A nanobody against the flagellar rod protein FlgB

The starting design was a 112-residue nanobody set against a mostly helical face of FlgB, a flagellar basal body rod protein from Acidimicrobiaceae. All structures and binding effects were computed, with a model rating each interface, and none was measured.

Target: MGSTSIQALQFALDGLTAQQHAIANNLANVNTPGFQATNVSFQSSLSNALANGGTASATLSPSTNPESLDGNNVSTGNQLVRLQNNALAYQAVSDQLTTQFKILSGSMGGQF

Starting design: EVQLVESGGGLVQAGGSLRLSCVASGIIILITKMAWYRQPPGNERDWVATIYFFETDYADSVKGRFTVSRDNAKNTLYLQMNSLEPEDTATYYCWDDDNKIWGQGTLVTVSS

A model of the two together, with the target as the first chain:
């Protein structure tokens, strides 16, 4: 049955979107005195929702990066790497979701 | 139900190479934090490598020799092991870190 796989992949896209927004917000505040970066992580519940009927969730947490002299703890290099990985992950999940729709619907969707 | 089935183990001479496979069912490996562990005879399981989306990490003892990867279409995790040493002799396990599930293991024996 393909619908559980589609739900898991859709949850992953939602989590990746939330992650992208957090990364973008951190980068937008690289020069903001006192700013504390926020990270988004996906809990094991995405895979668990597929396997065991659990719920998927994303968690926001403060970064523990060392602070600069102005109290800001954004690591620009770290956030840019995370942004690139986020974009690659989003594309990979979107591709796999498209494949699942093609299997389920029997159509030649055409995306990507 | 989550299942992880490892294969590809065997006897190999020092300096040789092996590729291990872990076929997964009940999960989607693209969105799952996956790892390889190994258990040398008479010892505890040791972490070898982790993959999550496009982020990989390795134990110091295997960096540069081992590579973790996956094939999303086959829902299969791989461990490419090069320049094998007798100290690499162990049972290798696939680990689903999200659901806390072990595979059955595959034995690798490296002879001098």
């Amino acid at each position: 049955m393909g619908s559980t796989s589609i739900q898991a992949l859709q949850f992953a896209l939602d989590g990746l979107t939330a992650q992208q927004h957090a990364i973008a917000n951190n980068l937008a505040n690289v020069n903001t005195p006192g700013f504390q970066a926020t990270n988004v992580s996906f809990q094991s519940s995405l895979s668990n929702a597929l396997a065991n009927g659990g719920t998927a969730s994303a968690t926001l947490s403060p970064s523990t990066n060392p602070e600069s002299l102005d109290g800001n703890n954004v690591s620009t290099g770290n956030q840019l790497v995370r942004l690139q990985n986020n974009a690659l992950a989003y594309q990979a999940v979107s591709d796999q979701l498209t494949t699942q729709f093609k299997i389920l619907s029997g159509s030649m969707g055409g995306q990507f | 139900e989550v299942q992880l089935v490892e294969s590809g183990g065997g006897l190999v001479q020092a300096g040789g190479s092996l590729r291990l496979s872990c076929v997964a069912s009940g999960i989607i490996i693209l969105i799952t934090k996956m790892a390889w562990y190994r258990q040398p005879p008479g010892n505890e399981r040791d972490w070898v490598a982790t993959i999550y989306f496009f982020e990989t990490d390795y134990a110091d003892s295997v960096k540069g020799r081992f590579t973790v990867s996956r094939d999303n279409a086959k829902n299969t995790l791989y461990l490419q092991m090069n320049s094998l040493e007798p100290e690499d002799t162990a049972t290798y396990y696939c680990w689903d870190d999200d659901n806390k599930i072990w595979g059955q293991g595959t034995l690798v024996t490296v002879s001098s």

Numbering runs sequentially along each chain, without an antibody scheme. In the binder's CDR1, Ile28 lay on target Ser5 and Leu9, Leu30 on Ala92, Val93 and Gln96, and Ile31 on Ala8 and Ala12, while Thr32 hydrogen-bonded to Ser47. In CDR2, Phe53 met target Leu16, Phe42, Ala89 and Val93, and Phe54 covered Leu88, Ala89 and Ala92. In CDR3, Asp98 rested against target Ser44 and Ser47, and Asn99 hydrogen-bonded to Ser47.

Each round made substitutions in the binder and compared the result with the reference, the best design so far. Substitutions were carried forward only when a variant became the reference.

Round 1. T32L/E55L was predicted to weaken binding greatly. Thr32 had hydrogen-bonded to target Ser47, and Glu55 had grazed Asn85. Leucine can form no side-chain hydrogen bonds, which may have mattered at either site, but the variant had no reliable pose to inspect.

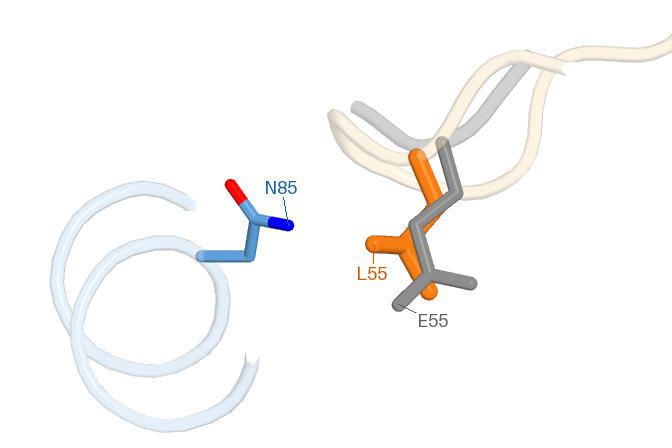
E55L near target Asn85, with the old side chain gray, the new one orange and target residues blue. Here and below, any dashes link polar atoms that lie close in one sampled model; the discussion ignores those that don't recur across predictions.

Round 2. With Y52L/D98A, predicted affinity increased, giving a new reference. Tyr52 had only brushed target Phe42, whereas Leu52 packed against Gln43. Ala98 gave up the aspartate's packing on Ser44 and Ser47 and lightly touched Ser47, Asn48 and Ala51. The binder shifted: Ile28 left target Ser5 for Gln96 and Gln100, Ile31 traded Ala8 for Leu9, and Leu30 lost Gln96. Trimming two side chains and removing a charge perhaps let it settle differently.

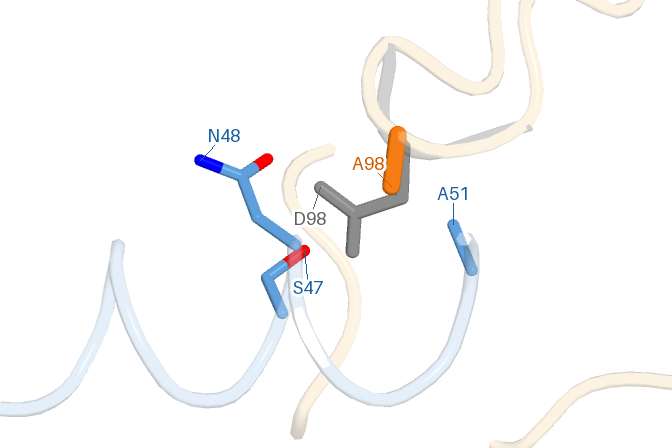
D98A with target Ser47, Asn48 and Ala51, the old binder laid onto the new pose.

Round 3. The predicted effect of T32V/A98D was negative. Val32 lost the threonine's faint contact with target Ser47, and the restored Asp98 lay against Gln43. The pose slid partly back, with Ile28 returning to target Ser5 and Ile31 regaining Ala8 but losing Leu50. This reversal suggests that Ala98 had supported the earlier shift, although Val32 may have contributed to the decline.

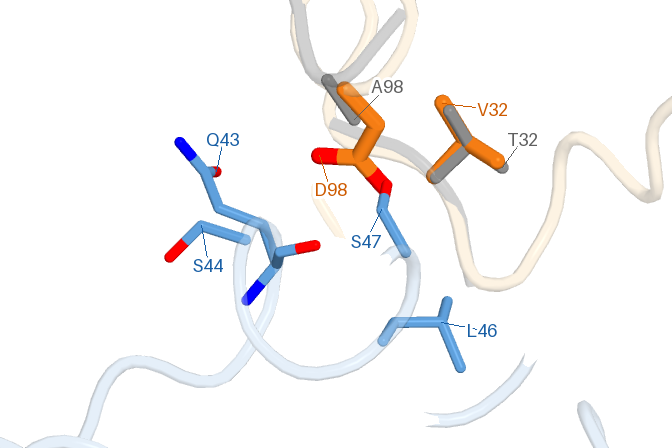
A98D and T32V with target Gln43, Ser44, Leu46 and Ser47, the old binder laid onto the new pose.

Round 4. G26A/T32I was superior by the score and became the reference. Ala26 just reached target Met1, where glycine had made no lasting contact. Ile32 exchanged a marginal touch on Ser47 for packing against Leu50. That hydrophobic pairing is a plausible source of the gain, but it was not tested apart from Ala26.

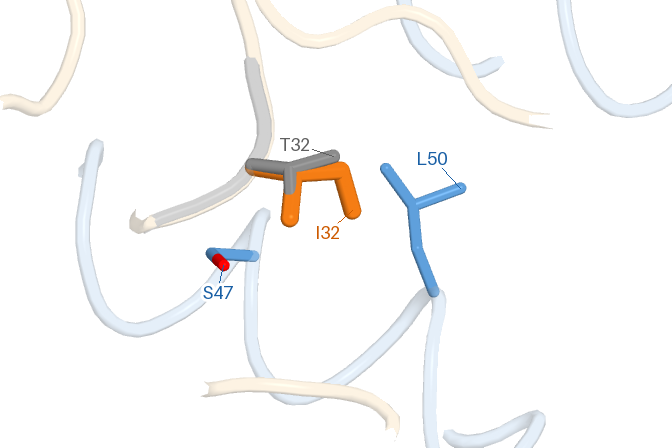
T32I with target Ser47 and Leu50.

Round 5. F53V/F54L sharply decreased predicted affinity. Phe53 had contacted target Phe42, Gln43 and Ala89, and Phe54 had spread across Asn85, Leu88, Ala89 and Ala92. The replacements were still hydrophobic, yet no dependable pose emerged, suggesting that the size or flatness of at least one ring mattered.

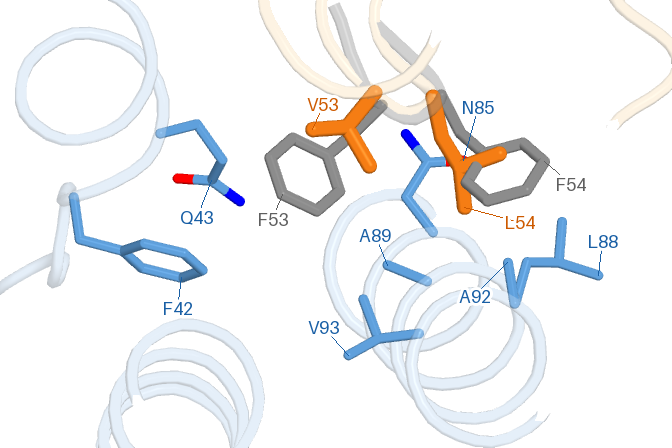
F53V and F54L laid onto the earlier pose, with target residues including Phe42, Gln43, Leu88 and Ala92.

Round 6. L52V/E55G had a strongly negative predicted effect, and the model could not place the binder with confidence. The shorter valine may have fallen short of target Gln43, which Leu52 had reached. Glycine removed the side chain beside Asn85 and may also have loosened CDR2.

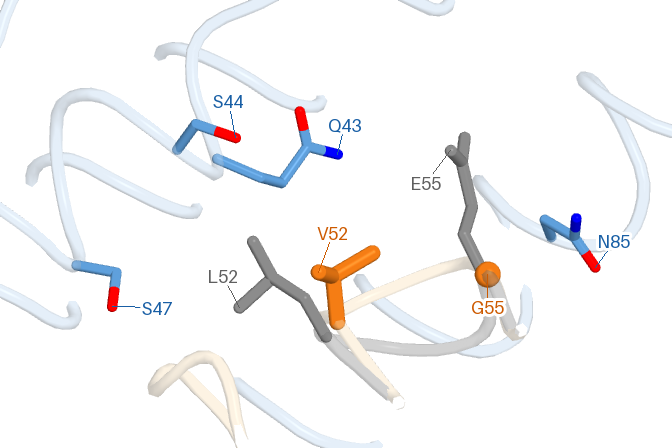
L52V and E55G laid onto the earlier pose, with target Gln43, Ser44, Ser47 and Asn85.

Round 7. I27V/F53G was far inferior by the score and yielded no trustworthy pose. Ile27 had merely skimmed target Met1, so shortening it seems the lesser change. Glycine at 53 removed the entire ring that had met Phe42, Gln43 and Ala89, making it the likelier cause.

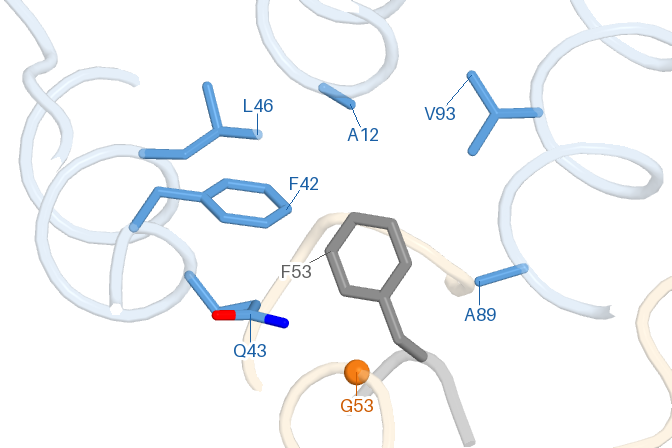
F53G with target residues including Phe42, Gln43 and Ala89.

Round 8. F54Y/T56I was predicted to strengthen binding and became the reference. Tyr54 covered the same target residues as phenylalanine had (Asn85, Leu88, Ala89 and Ala92), and neither residue at 56 held a steady contact. In this design Glu55 hydrogen-bonded to target Asn85, which it had previously only grazed. The added hydroxyl may have suited that polar edge of the patch, but the substituted residues' own contacts did not explain the gain.

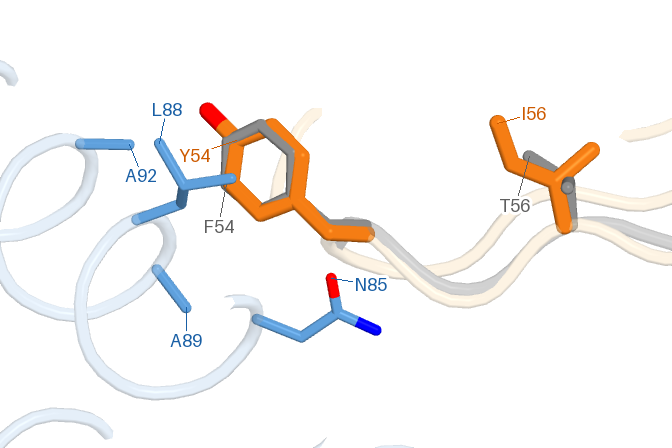
F54Y and T56I with target Asn85, Leu88, Ala89 and Ala92.

Round 9. Predicted affinity fell steeply with F53V/E55N, and the pose became uncertain. Valine again replaced the ring lying against target Phe42 and Gln43. Asn55 remained polar, but being shorter and uncharged it may not have reproduced the glutamate's hydrogen bond to Asn85.

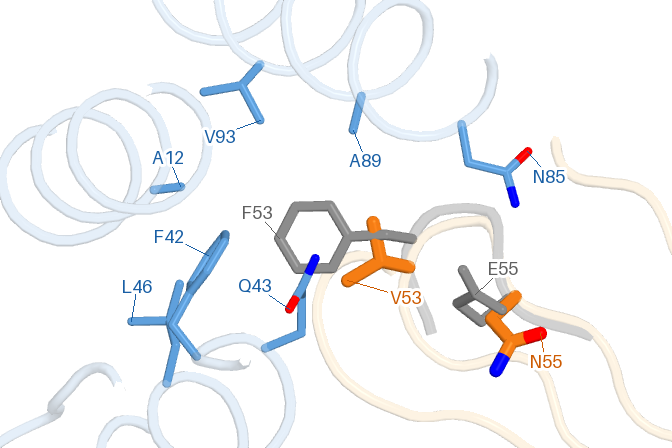
F53V and E55N laid onto the earlier pose, with target residues including Phe42, Gln43 and Asn85.

Round 10. For L30F/Y54R, the predicted effect was strongly negative, with no credible pose. Leu30 had fitted against target Ala92 and Val93, where phenylalanine may have been too bulky. Arg54 put a flexible, charged side chain in place of a ring on the largely nonpolar patch around Leu88.

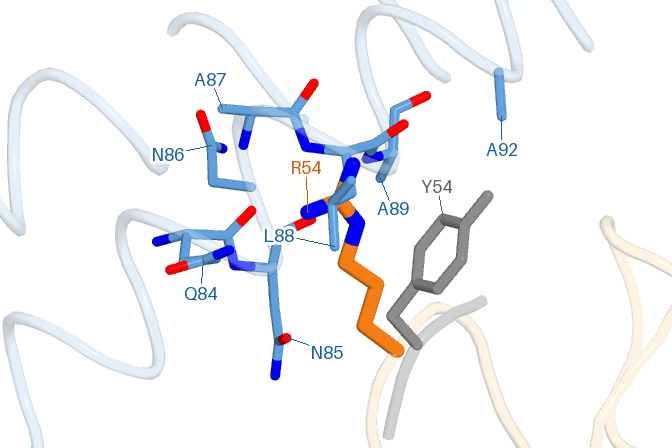
Y54R laid onto the earlier pose, with target residues including Asn85, Leu88, Ala89 and Ala92.

Round 11. F53Q/N99V was predicted to weaken binding severely and left the binder's placement unresolved. Glutamine offered a polar amide where Phe53 had met target Phe42 and Gln43, probably a poor substitute for ring packing. Valine also replaced Asn99, which had rested on target Ala51, so the causes could not be separated.

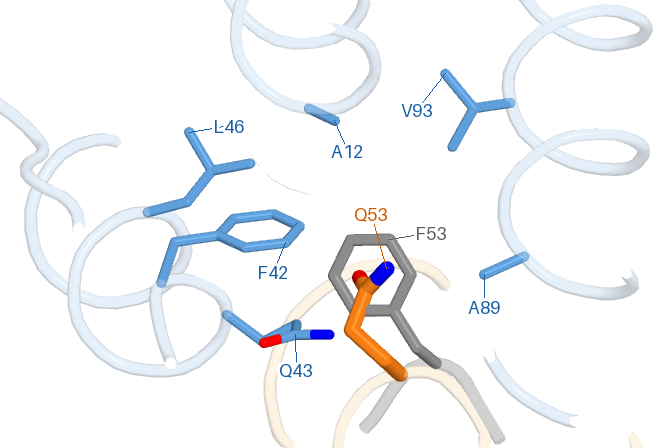
F53Q laid onto the earlier pose, with target residues including Phe42 and Gln43.

Round 12. A26I/I32H proved far inferior by the score. Position 26 went from brushing target Met1 to packing on Gln96, but the more polar His32 lost Leu50 and found no stable partner. The binder shifted, gaining contacts with target Ser5, Leu16 and Leu46 while losing Ile28 on Gln96, Phe53 on Gln43 and the hydrogen bond from the Lys33 backbone to Ser47. The new contacts apparently did not make up for these.

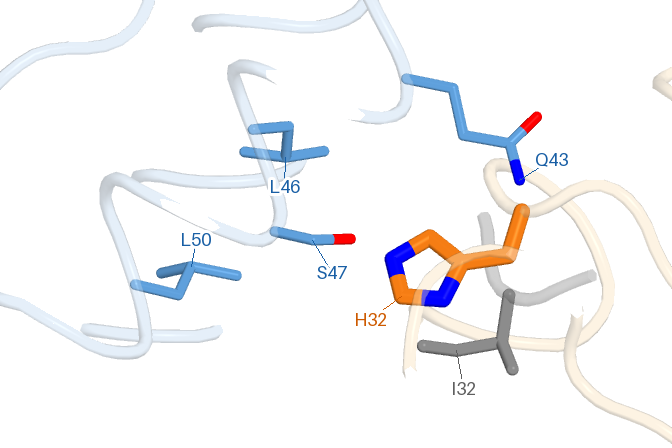
I32H with target Gln43, Leu46, Ser47 and Leu50.

Round 13. I32L/Y54F lowered predicted affinity substantially. Leu32 still met target Leu50, and Phe54 kept Leu88, Ala89 and Ala92, but position 54 lost Asn85 and binder Asn99 lost Ala51. These changes seem modest for so large a drop, which may reflect isoleucine's particular shape, the tyrosine hydroxyl or both.

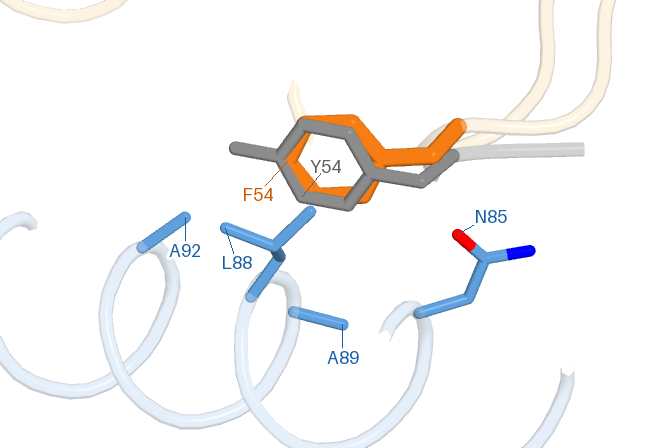
Y54F with target Asn85, Leu88, Ala89 and Ala92.

Round 14. The predicted effect of Y54F/E55Y was heavily negative. Phe54 retained all the tyrosine's target partners, while Tyr55 packed against Asn85 without the hydrogen bond Glu55 had made. Packing may have been a poor exchange for that bond, though the hydroxyl at 54 was lost as well.

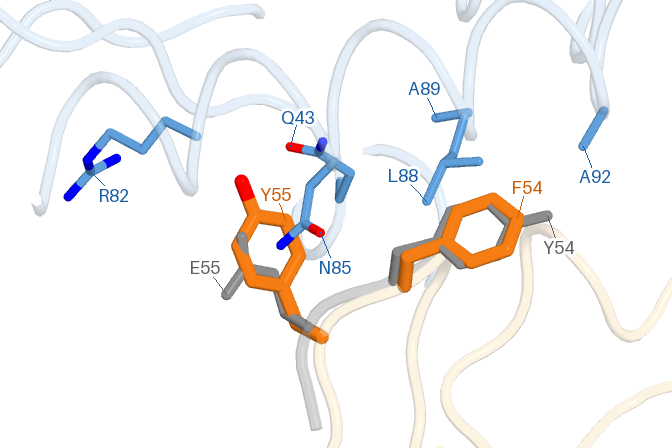
Y54F and E55Y with target residues including Asn85, Leu88, Ala89 and Ala92.

Round 15. With L30Q/L52I, binding was predicted to be much weaker, and no convincing pose was found. Gln30 brought a polar group to the site where leucine had met nonpolar target Ala92 and Val93. Isoleucine branches closer to the backbone than leucine and, like valine earlier, may have fitted Gln43 less well from position 52.

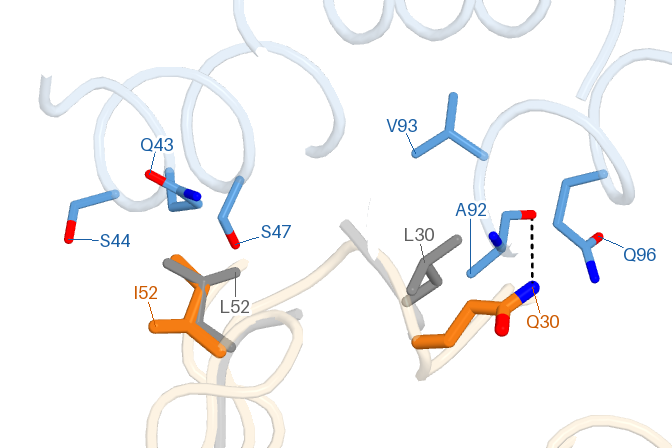
L30Q and L52I with target residues including Gln43, Ala92 and Val93.

Round 16. Y54F/N99M came out far inferior by the score, without a reliable pose. The ring over target Asn85 and Leu88 again lacked its hydroxyl, and a longer, nonpolar methionine replaced Asn99 beside Ala51. The repeated losses with Y54F point toward tyrosine, though each involved another substitution and earlier references had tolerated Phe54.

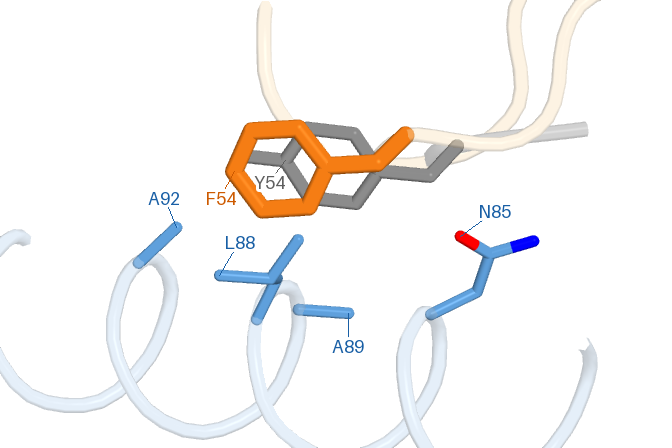
Y54F with target Asn85, Leu88, Ala89 and Ala92.

Round 17. L30T/N99I brought a large decrease in predicted affinity, and the model settled on no clear pose. Threonine offered less hydrophobic surface to target Ala92 and Val93 than Leu30 had. Ile99 was another nonpolar replacement for the asparagine at Ala51, hinting that a small polar residue suited that site.

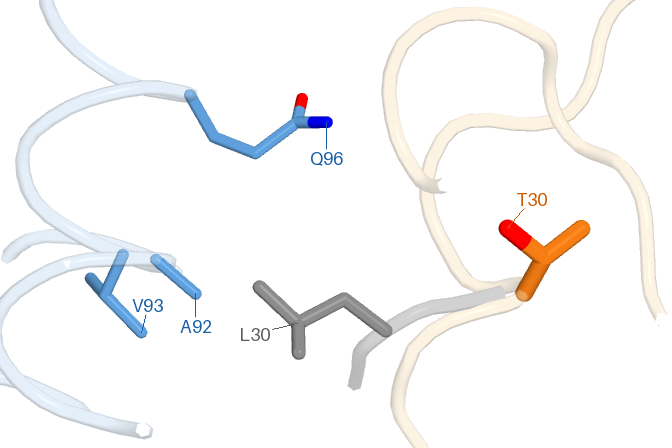
L30T laid onto the earlier pose, with target Ala92, Val93 and Gln96.

Round 18. L52F/Y54S was predicted to weaken binding considerably and gave no secure placement. Phe52 may have crowded the site where leucine met target Gln43. Ser54 kept a hydroxyl but had no ring with which to span Asn85, Leu88, Ala89 and Ala92.

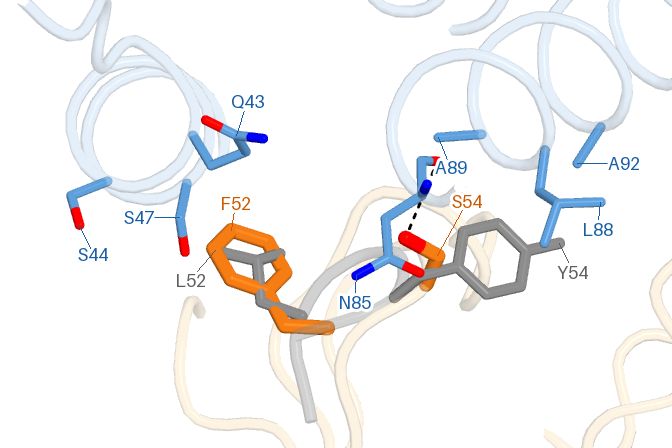
Y54S and L52F with target residues including Gln43, Asn85, Leu88 and Ala92.

Round 19. I28W/F53M had a markedly negative predicted effect. Trp28 kept target Gln96 and exchanged Gln100 for Leu9, while Met53 kept Phe42 and Gln43 and added Ala89. These contacts did not explain the loss. Tryptophan's bulk or the missing ring at 53 may have spoiled the fit.

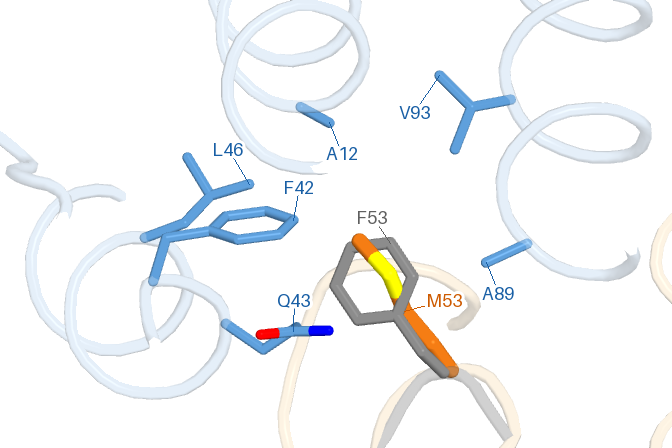
F53M with target residues including Phe42, Gln43 and Ala89.

The best design overall came from round 8 and carried G26A/T32I/Y52L/F54Y/T56I/D98A. It was far superior to the start by the score, and its interface was predicted with confidence.

Final design: EVQLVESGGGLVQAGGSLRLSCVASAIIILIIKMAWYRQPPGNERDWVATILFYEIDYADSVKGRFTVSRDNAKNTLYLQMNSLEPEDTATYYCWDDANKIWGQGTLVTVSS

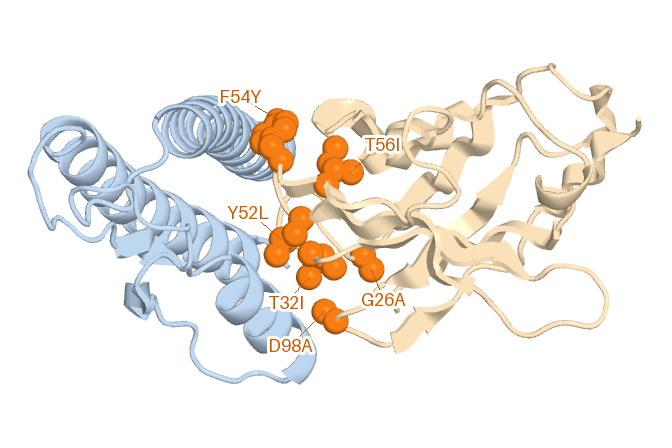
The whole final complex, with the target pale blue, the binder pale orange and side chains that differ from the start as orange spheres.

Because substitutions came in pairs, the preferences at single positions remain inferences. In CDR1, the predictions favor aliphatic side chains: Ile28 on target Gln96 and Gln100, Leu30 on Ala92 and Val93, Ile31 on Leu9 and Leu50, and Ile32 on Leu50, with the Lys33 backbone bonded to Ser47. In CDR2, they favor Leu52 against target Gln43, Phe53 against Phe42 and Gln43, Tyr54 across the patch from Asn85 to Ala92, and Glu55 hydrogen-bonded to Asn85. In CDR3, they favor a small, uncharged Ala98, with Asn99 beside target Ala51.

The predictions argue against removing either ring at 53 or 54, replacing Glu55, putting polar residues at 30 or 32, adding aromatic bulk at 28, 30 or 52, and making position 99 hydrophobic. Even swaps between leucine and isoleucine appeared in much poorer variants, so this surface seems to call for side chains of the right shape as well as the right hydrophobicity.